# Substitutions in a minibinder against an ATP synthase delta/epsilon domain

A phenylalanine closes the target chain, placing an aromatic ring at its very end, beside a binding site made of strands and loops. The target is the ATP synthase F1 complex delta/epsilon subunit N-terminal domain-containing protein from Candidatus Curtissbacteria, and the binder is a three-helix minibinder of 79 residues. All structures and binding effects described here are computed, and none is an experimental measurement.

Target sequence: MAQEPNKNKFYTAVLPPSYKRHLAYSGYVKSLSSTNSEGNFDILPLHENFASIVNGPIVIVDEAGNKREIAVEKALVEASNNLVKVFVEF

Starting binder: HRPLTKLEISLIRRFVEGMARLRAYYFGPIPVEPYDDAFDFTMKSAKELMKYMDSLKGEDRKIVEKAVERIIAEDMAQR

Structure prediction before any mutation:
Amino acid sequence: MAQEPNKNKFYTAVLPPSYKRHLAYSGYVKSLSSTNSEGNFDILPLHENFASIVNGPIVIVDEAGNKREIAVEKALVEASNNLVKVFVEF
Amino acid sequence: HRPLTKLEISLIRRFVEGMARLRAYYFGPIPVEPYDDAFDFTMKSAKELMKYMDSLKGEDRKIVEKAVERIIAEDMAQR
Repeated sequence: MAQEPNKNKFYTAVLPPSYKRHLAYSGYVKSLSSTNSEGNFDILPLHENFASIVNGPIVIVDEAGNKREIAVEKALVEASNNLVKVFVEF
Repeated sequence: HRPLTKLEISLIRRFVEGMARLRAYYFGPIPVEPYDDAFDFTMKSAKELMKYMDSLKGEDRKIVEKAVERIIAEDMAQR
């Protein structure tokens, strides 16, 4: 069964090294923002495939519009198929 | 842009392998290895790549960083 795209949100999973076997954050969000060597960027729903090494906090806007900041020094952000995975602390 | 060196290719491929092993643990149907083995490999490969990139300046760092991002994006497209 094909999954219909959602124009308003995408799922995000943040994998912490200090919380083995469970995600540090998971849930649907409206946007994810961070900073890479080219500057600030935003990931929005229906994003193209995108991978980036980031050097600043991950800022998430949840479905209710609340901002959440996840502090990271370095992380890998992978965006595809309306799912964003964040691999932190490397 | 210059071509990647053999060292750069090796570092990037090990990093991508580590990320794939962790990804399989969290998002795959059945874990095929202990979490600690996948995690330790990924952290070692990631630290080696990041240490190498931190030793680079200017355009050389950007070349390697963009290559990492491109190779991972290509890997995602094959899944």

Each candidate is made from, and compared with, the current lead, which is initially the starting binder. Substitutions always refer to the binder.

## p.Glu69His

Glu69 in helix 3 lies against target Ala51 and Ser52, hydrogen bonding to Ser52 and the backbone of Ile53. With histidine here, predicted affinity is lower. The candidate cannot be placed reliably, but a rigid ring plausibly fails to reproduce the carboxylate's hydrogen bonds.

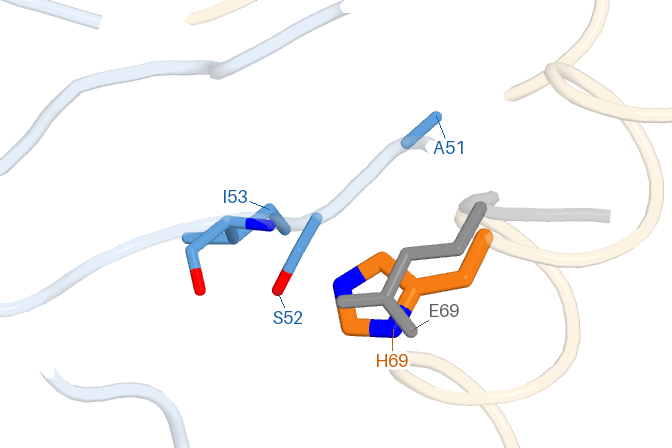
The p.Glu69His site, with the old side chain gray, the new one orange, and target Ala51, Ser52 and Ile53 blue. Each close-up shows one of several predicted models, with close polar atoms joined by dashes; only those that persist from model to model count as bonds in the text.

## p.Phe39Ile + p.Glu65Asp + p.Lys66Glu + p.Ala73Phe

Phe39 in helix 2 contacts target Pro17. In helix 3, Glu65 hydrogen bonds to target Ser37, Lys66 pairs with target Glu38, and Ala73 grazes target Asn49 and Ala51. This candidate is predicted to bind more weakly. No dependable structure emerges; repulsion from Glu38 and crowding by the new phenylalanine are both possible causes.

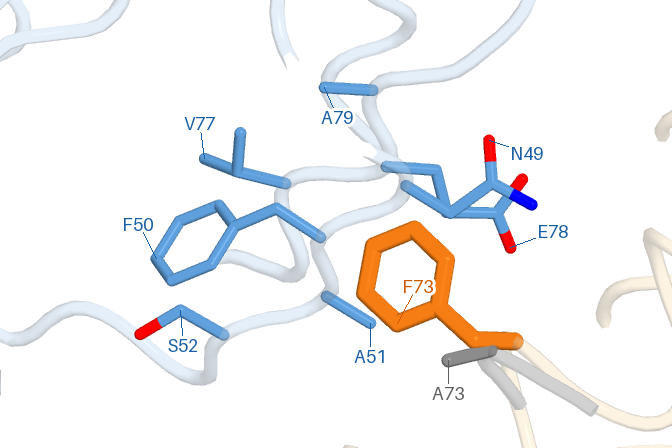
The p.Ala73Phe substitution, overlaid on the earlier pose, with target residues including Asn49, Ala51 and Glu78.

## p.Phe27Ser + p.Asp36Pro + p.Glu65Arg + p.Glu69His

Phe27 in helix 1 rests on target Ala13, Leu15 and Lys85, while Asp36 in helix 2 has no stable partner. Glu65 and Glu69 supply hydrogen bonds to target Ser37, Ser52 and Ile53. The combination is predicted to be harmful. Its binding geometry is uncertain, although it includes the histidine already unfavorable alone.

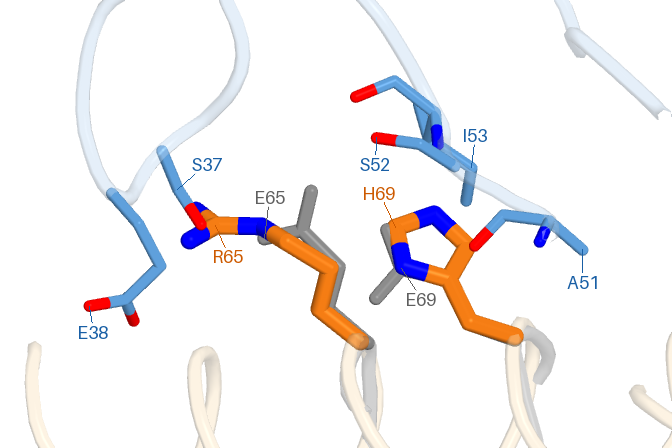
The p.Glu69His and p.Glu65Arg substitutions, overlaid on the earlier pose, with target Ser37, Glu38 and Ala51 to Ile53.

## p.Met53Ile

Binder Met53, in helix 2, touches target Ile53. Predicted affinity falls when isoleucine replaces it. Without a trustworthy pose, the contacts offer no explanation, though a branched side chain may fit poorly among this lead's neighboring residues.

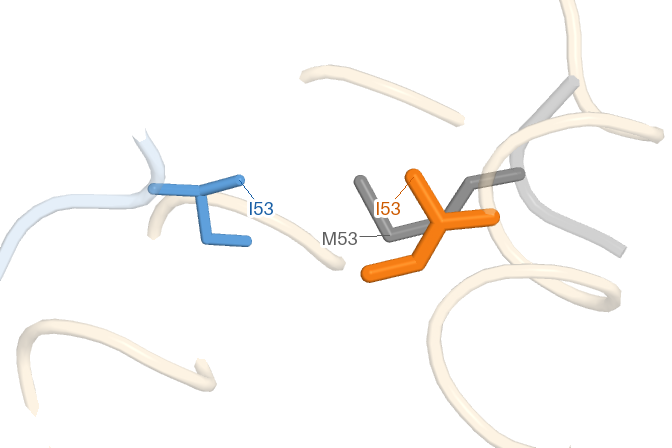
Binder p.Met53Ile beside target Ile53.

## p.Lys66Arg

Lys66 in helix 3 forms a salt bridge with target Glu38. The substitution is predicted to be harmless but brings no gain and is not retained. Arginine keeps the bridge, suggesting that either positive side chain serves.

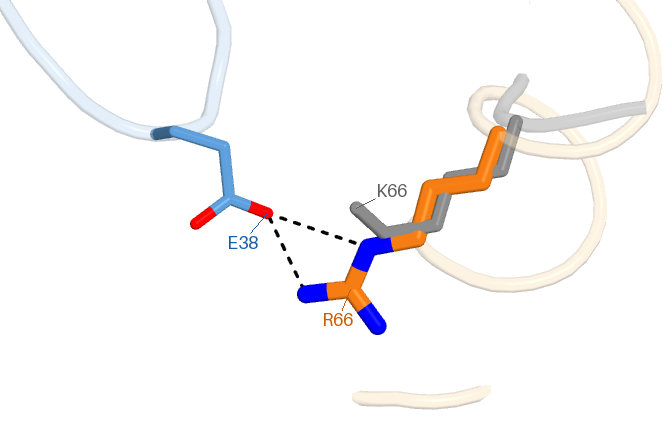
The p.Lys66Arg site with target Glu38.

## p.Val68Phe

Val68 in helix 3 sits against target Ile53. The phenylalanine candidate is predicted to bind more weakly. Its placement is unresolved, but the ring may be too large for a space that accommodates valine.

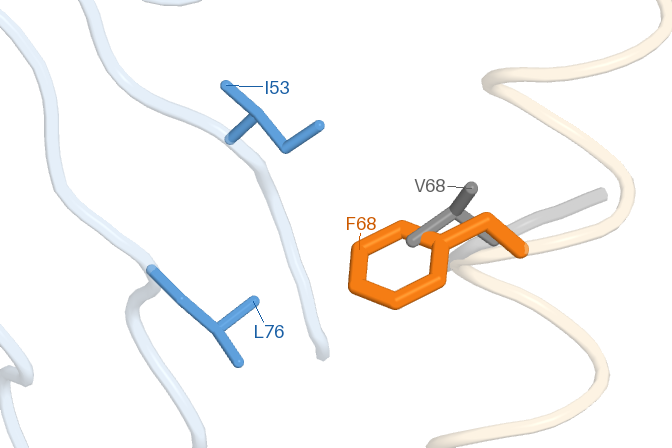
The p.Val68Phe site with target Ile53 and Leu76.

## p.Met19Val

Met19 in helix 1 meets the hydrophobic target residues Leu76 and Phe87. The modelled interface improves, and this candidate becomes the current lead. Valine keeps both partners, so contacts alone do not explain the gain; a compact side chain may cover the patch while giving up less flexibility.

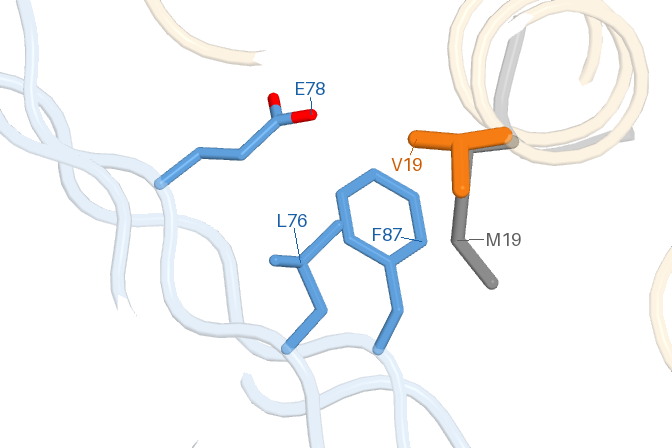
The p.Met19Val site with target Leu76, Glu78 and Phe87.

## p.Arg23Lys + p.Glu69Val + p.Ile72Tyr + p.Ala73Leu

Arg23 in helix 1 bridges to target Glu78 and lies against Lys85 and Phe87. In helix 3, Glu69 bonds to the target Ile53 backbone, Ile72 contacts target Ala51, Leu76 and Glu78, and Ala73 skims that same alanine. Together the substitutions lower predicted affinity.

Lys23 preserves its predecessor's contacts, Leu73 rests on target Ala51, and Tyr72 leaves that alanine while hydrogen bonding to target Glu78. Val69 cannot make the backbone hydrogen bond, a plausible cost that this candidate does not isolate.

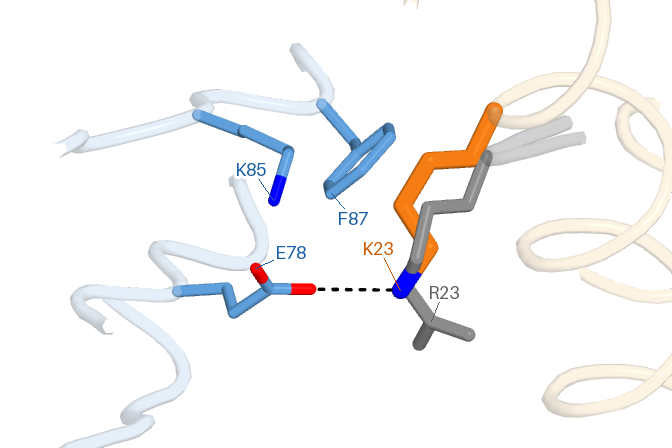
The p.Arg23Lys site with target Glu78, Lys85 and Phe87.

## p.Phe27Tyr

In the current lead, Phe27 contacts target Ala13 and Lys85. With tyrosine, predicted affinity is far lower. No reliable complex is obtained, but the only addition is a hydroxyl, which suggests a snug site with no room or partner for it.

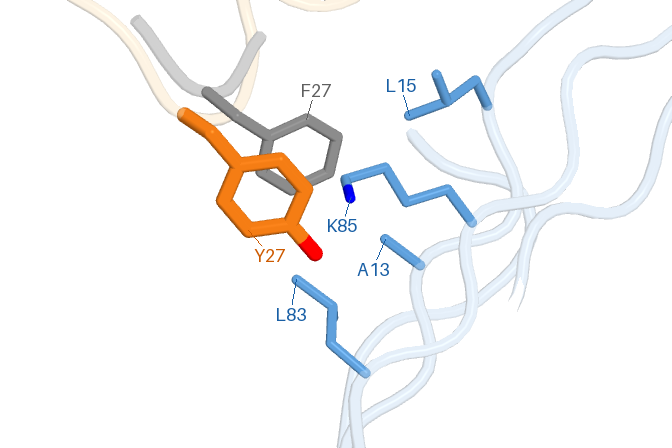
The p.Phe27Tyr substitution, overlaid on the earlier pose, with target Ala13, Leu15, Leu83 and Lys85.

## p.Thr42Tyr

Thr42 in helix 2 makes no consistent contact with the target. This candidate is predicted to bind far more tightly and becomes the current lead. Tyr42 reaches target Phe87 and Val88 and hydrogen bonds to the Val88 backbone, although binder Phe39 leaves target Pro17. The longer side chain probably spans a gap, supplying both aromatic packing and a polar anchor.

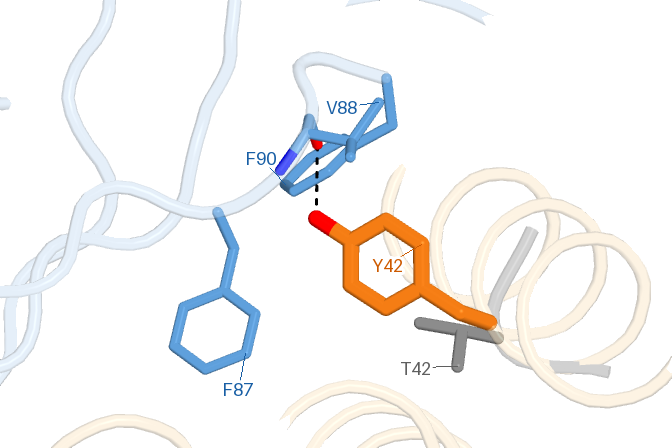
The p.Thr42Tyr site with target Phe87, Val88 and Phe90.

## p.Tyr35Met + p.Phe39Ser + p.Tyr42Val + p.Ala46Ile

Along helix 2, Tyr35 brushes target Ser18 and Lys20, Phe39 meets target Ser18 and Val88, Tyr42 engages target Phe87 and Val88, and Ala46 touches target Phe90. The modelled interface deteriorates. Met35, Val42 and Ile46 all contact target Tyr19, and Ser39 meets target Lys20. These contacts may fail to make up for the lost Tyr42 anchor, though the four effects cannot be separated.

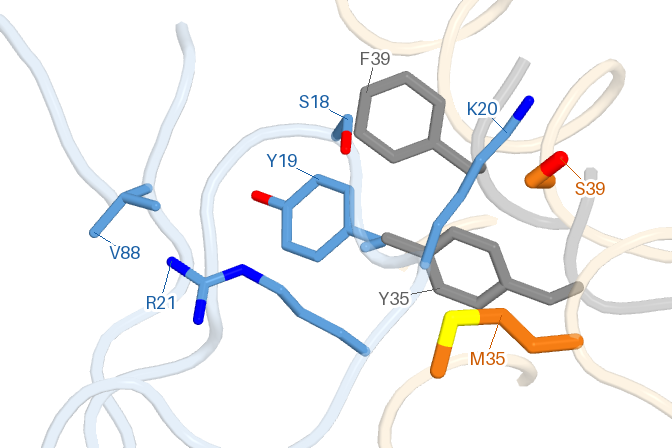
The p.Tyr35Met and p.Phe39Ser sites with target Ser18 to Arg21 and Val88.

## p.Phe39Gln

Binder Phe39 lies against target Ser18 and Val88, both in loops. Predicted affinity is essentially unchanged with glutamine, and the current lead stands. Gln39 keeps only the Ser18 contact, implying that the ring contributes little here.

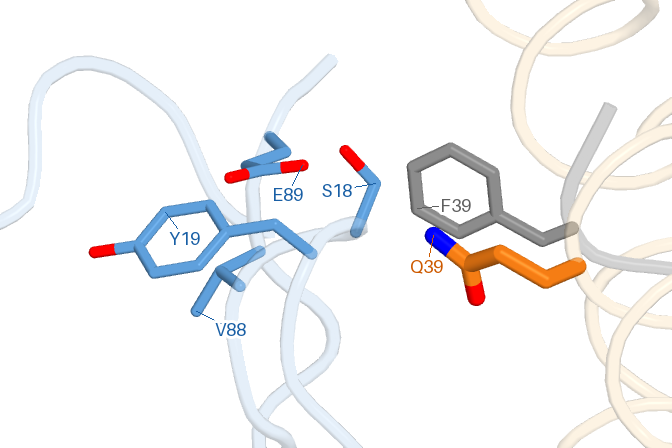
The p.Phe39Gln site with target Ser18, Tyr19, Val88 and Glu89.

## p.Tyr25Asn

Tyr25 in helix 1 hydrogen bonds to target Arg21. Asparagine is predicted to be harmless, though it is not adopted. It bonds to Arg21 through both side chain and backbone, so a small polar residue appears sufficient.

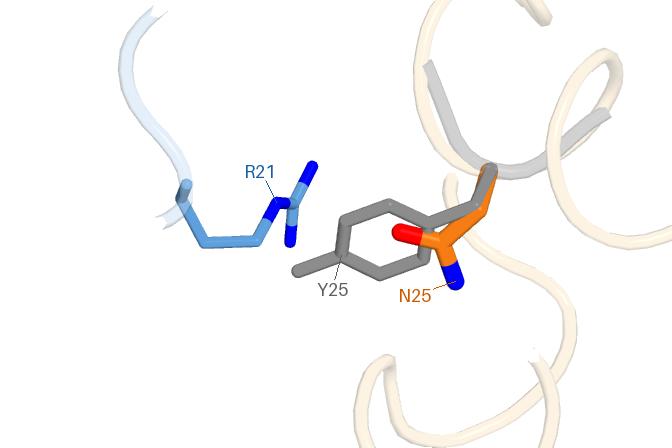
The p.Tyr25Asn site with target Arg21.

## p.Arg23Ser

Binder Arg23 pairs with target Glu78 but also lies near the positive target Lys85. The serine candidate is predicted to bind about as tightly as the current lead, which stays. Ser23 hydrogen bonds to Lys85, and binder Phe27 gains contact with target Leu83. Relief of repulsion may offset the lost salt bridge.

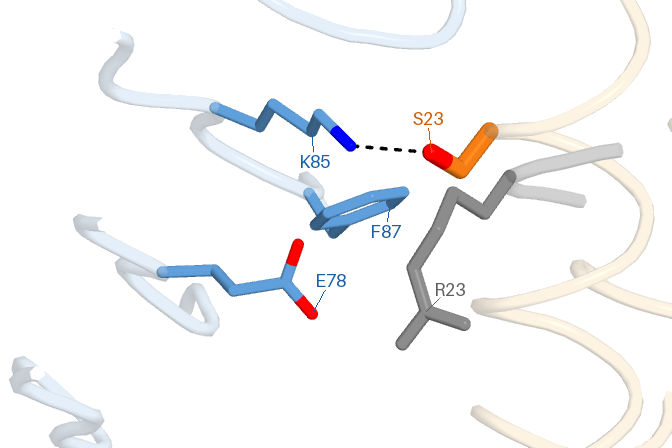
The p.Arg23Ser site with target Glu78, Lys85 and Phe87.

## p.Tyr25Asp + p.Asp36Phe + p.Met76Val + p.Ala77Ser

Binder Tyr25 bonds to target Arg21, while Asp36 lacks a regular partner. In helix 3, Met76 covers target Asn49, Phe50 and Glu78, and Ala77 just reaches that asparagine. The set is predicted to be harmful.

Asp25 scarcely meets Arg21, and Phe36 remains unengaged. Val76 exchanges target Phe50 for Ser80, and Ser77 hydrogen bonds to target Asn49. The lost arginine bond or the shorter reach of valine could be responsible.

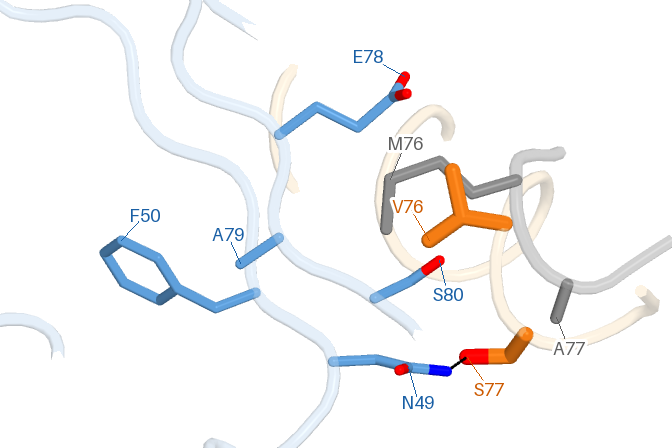
The p.Met76Val and p.Ala77Ser sites with target Asn49, Phe50 and Glu78 to Ser80.

## p.Arg23Asp + p.Met50Arg + p.Met53Ile + p.Lys66Arg

Binder Arg23 sits by target Glu78 and Lys85, and Met50 in helix 2 contacts target Lys74 and Phe90. Binder Met53 now has no lasting contact, while Lys66 pairs with target Glu38. Predicted affinity is higher, and all four substitutions enter the current lead.

Asp23 forms a salt bridge with target Lys85, despite nearby Glu78. Arg50 pairs with target Glu73 and lies against Phe90, hydrogen bonding to its backbone. Binder Ile53 grazes that phenylalanine, and Arg66 bonds to target Ser37. Elsewhere, binder Leu49 gains target Phe90, and binder Glu65 trades Ser37 for a bridge to target Lys74. Better overall charge pairing is a reasonable inference, but no single substitution can be credited. Notably, p.Met53Ile, unfavorable alone earlier, is accommodated in this setting.

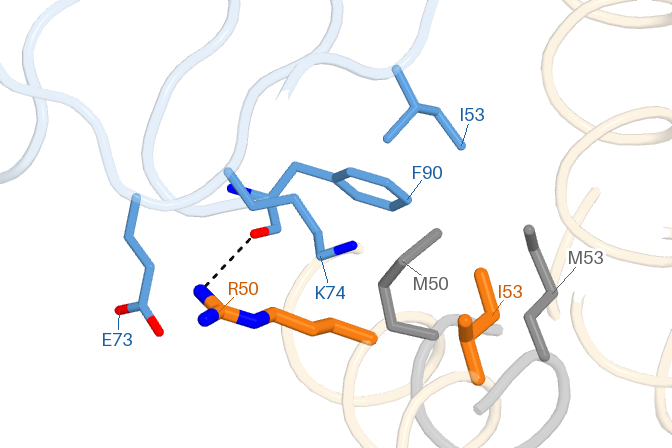
The p.Met50Arg and p.Met53Ile sites with target Ile53, Glu73, Lys74 and Phe90.

## p.Phe27Leu

Binder Phe27 still rests on target Ala13 and Lys85. With leucine, the candidate is predicted to bind more weakly. Leu27 only skims target Leu83 and Lys85, and neighboring binder Tyr26 loses its hold on target Arg21. Leucine seems too small to fill the site.

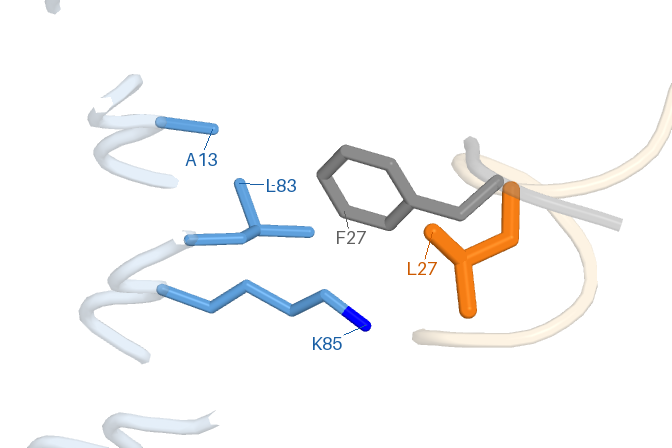
The p.Phe27Leu site with target Ala13, Leu83 and Lys85.

## p.Arg50Lys

Binder Arg50 engages target Glu73 and Phe90. Lysine leaves predicted affinity about the same and is not carried forward. It lies against target Lys74 and Phe90 without the salt bridge or backbone hydrogen bond, suggesting that neither is essential.

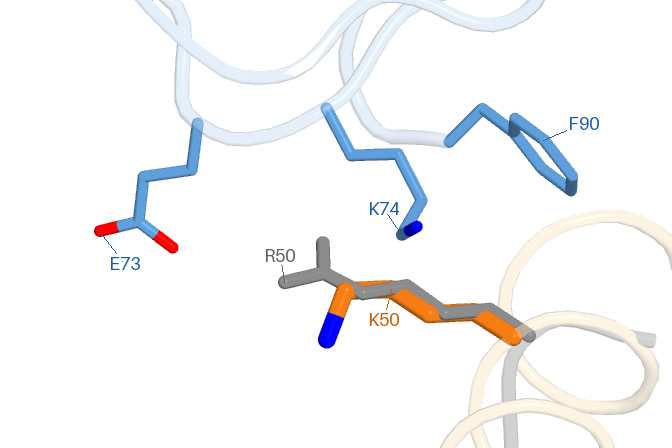
The p.Arg50Lys site with target Glu73, Lys74 and Phe90.

## p.Met19Val + p.Arg23Asp + p.Thr42Tyr + p.Met50Arg + p.Met53Ile + p.Lys66Arg

The best design overall carries these six substitutions and is predicted to bind far more tightly than the starting binder, with a confidently modelled interface.

Final binder: HRPLTKLEISLIRRFVEGVARLDAYYFGPIPVEPYDDAFDFYMKSAKELRKYIDSLKGEDRKIVERAVERIIAEDMAQR

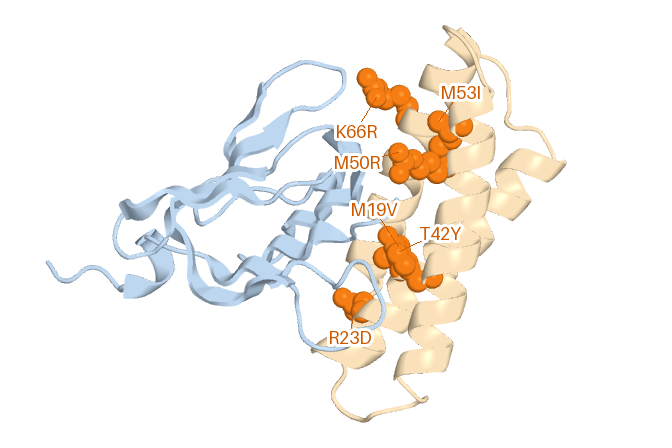
The whole final complex, with the target pale blue, the binder pale orange, and side chains that differ from the start as orange spheres.

The predictions favor a binder that covers the target's hydrophobic strands and terminal Phe90 while hydrogen bonding to exposed backbone. In helix 1, they favor compact valine at position 19, against target Phe87, and phenylalanine at 27, against target Ala13 and Lys85. In helix 2, tyrosine at 42 gives the clearest single gain, reaching the backbone of target Phe87 and Val88. In helix 3, they favor valine at 68 and glutamate at 69, which meet target Ile53 through packing and a backbone hydrogen bond. Binder Phe15, Tyr26, Ala46 and Ile72 add packing, although none is tested alone.

Binder positions 23, 25, 39, 50 and 66 each tolerate a different polar or charged side chain, and the favored combination places aspartate near target Lys85 and a long positive residue by target Phe90. The predictions argue against adding a hydroxyl or removing the ring at 27, placing a bulky ring at 68, and giving up the backbone hydrogen bonds made from 42 and 69.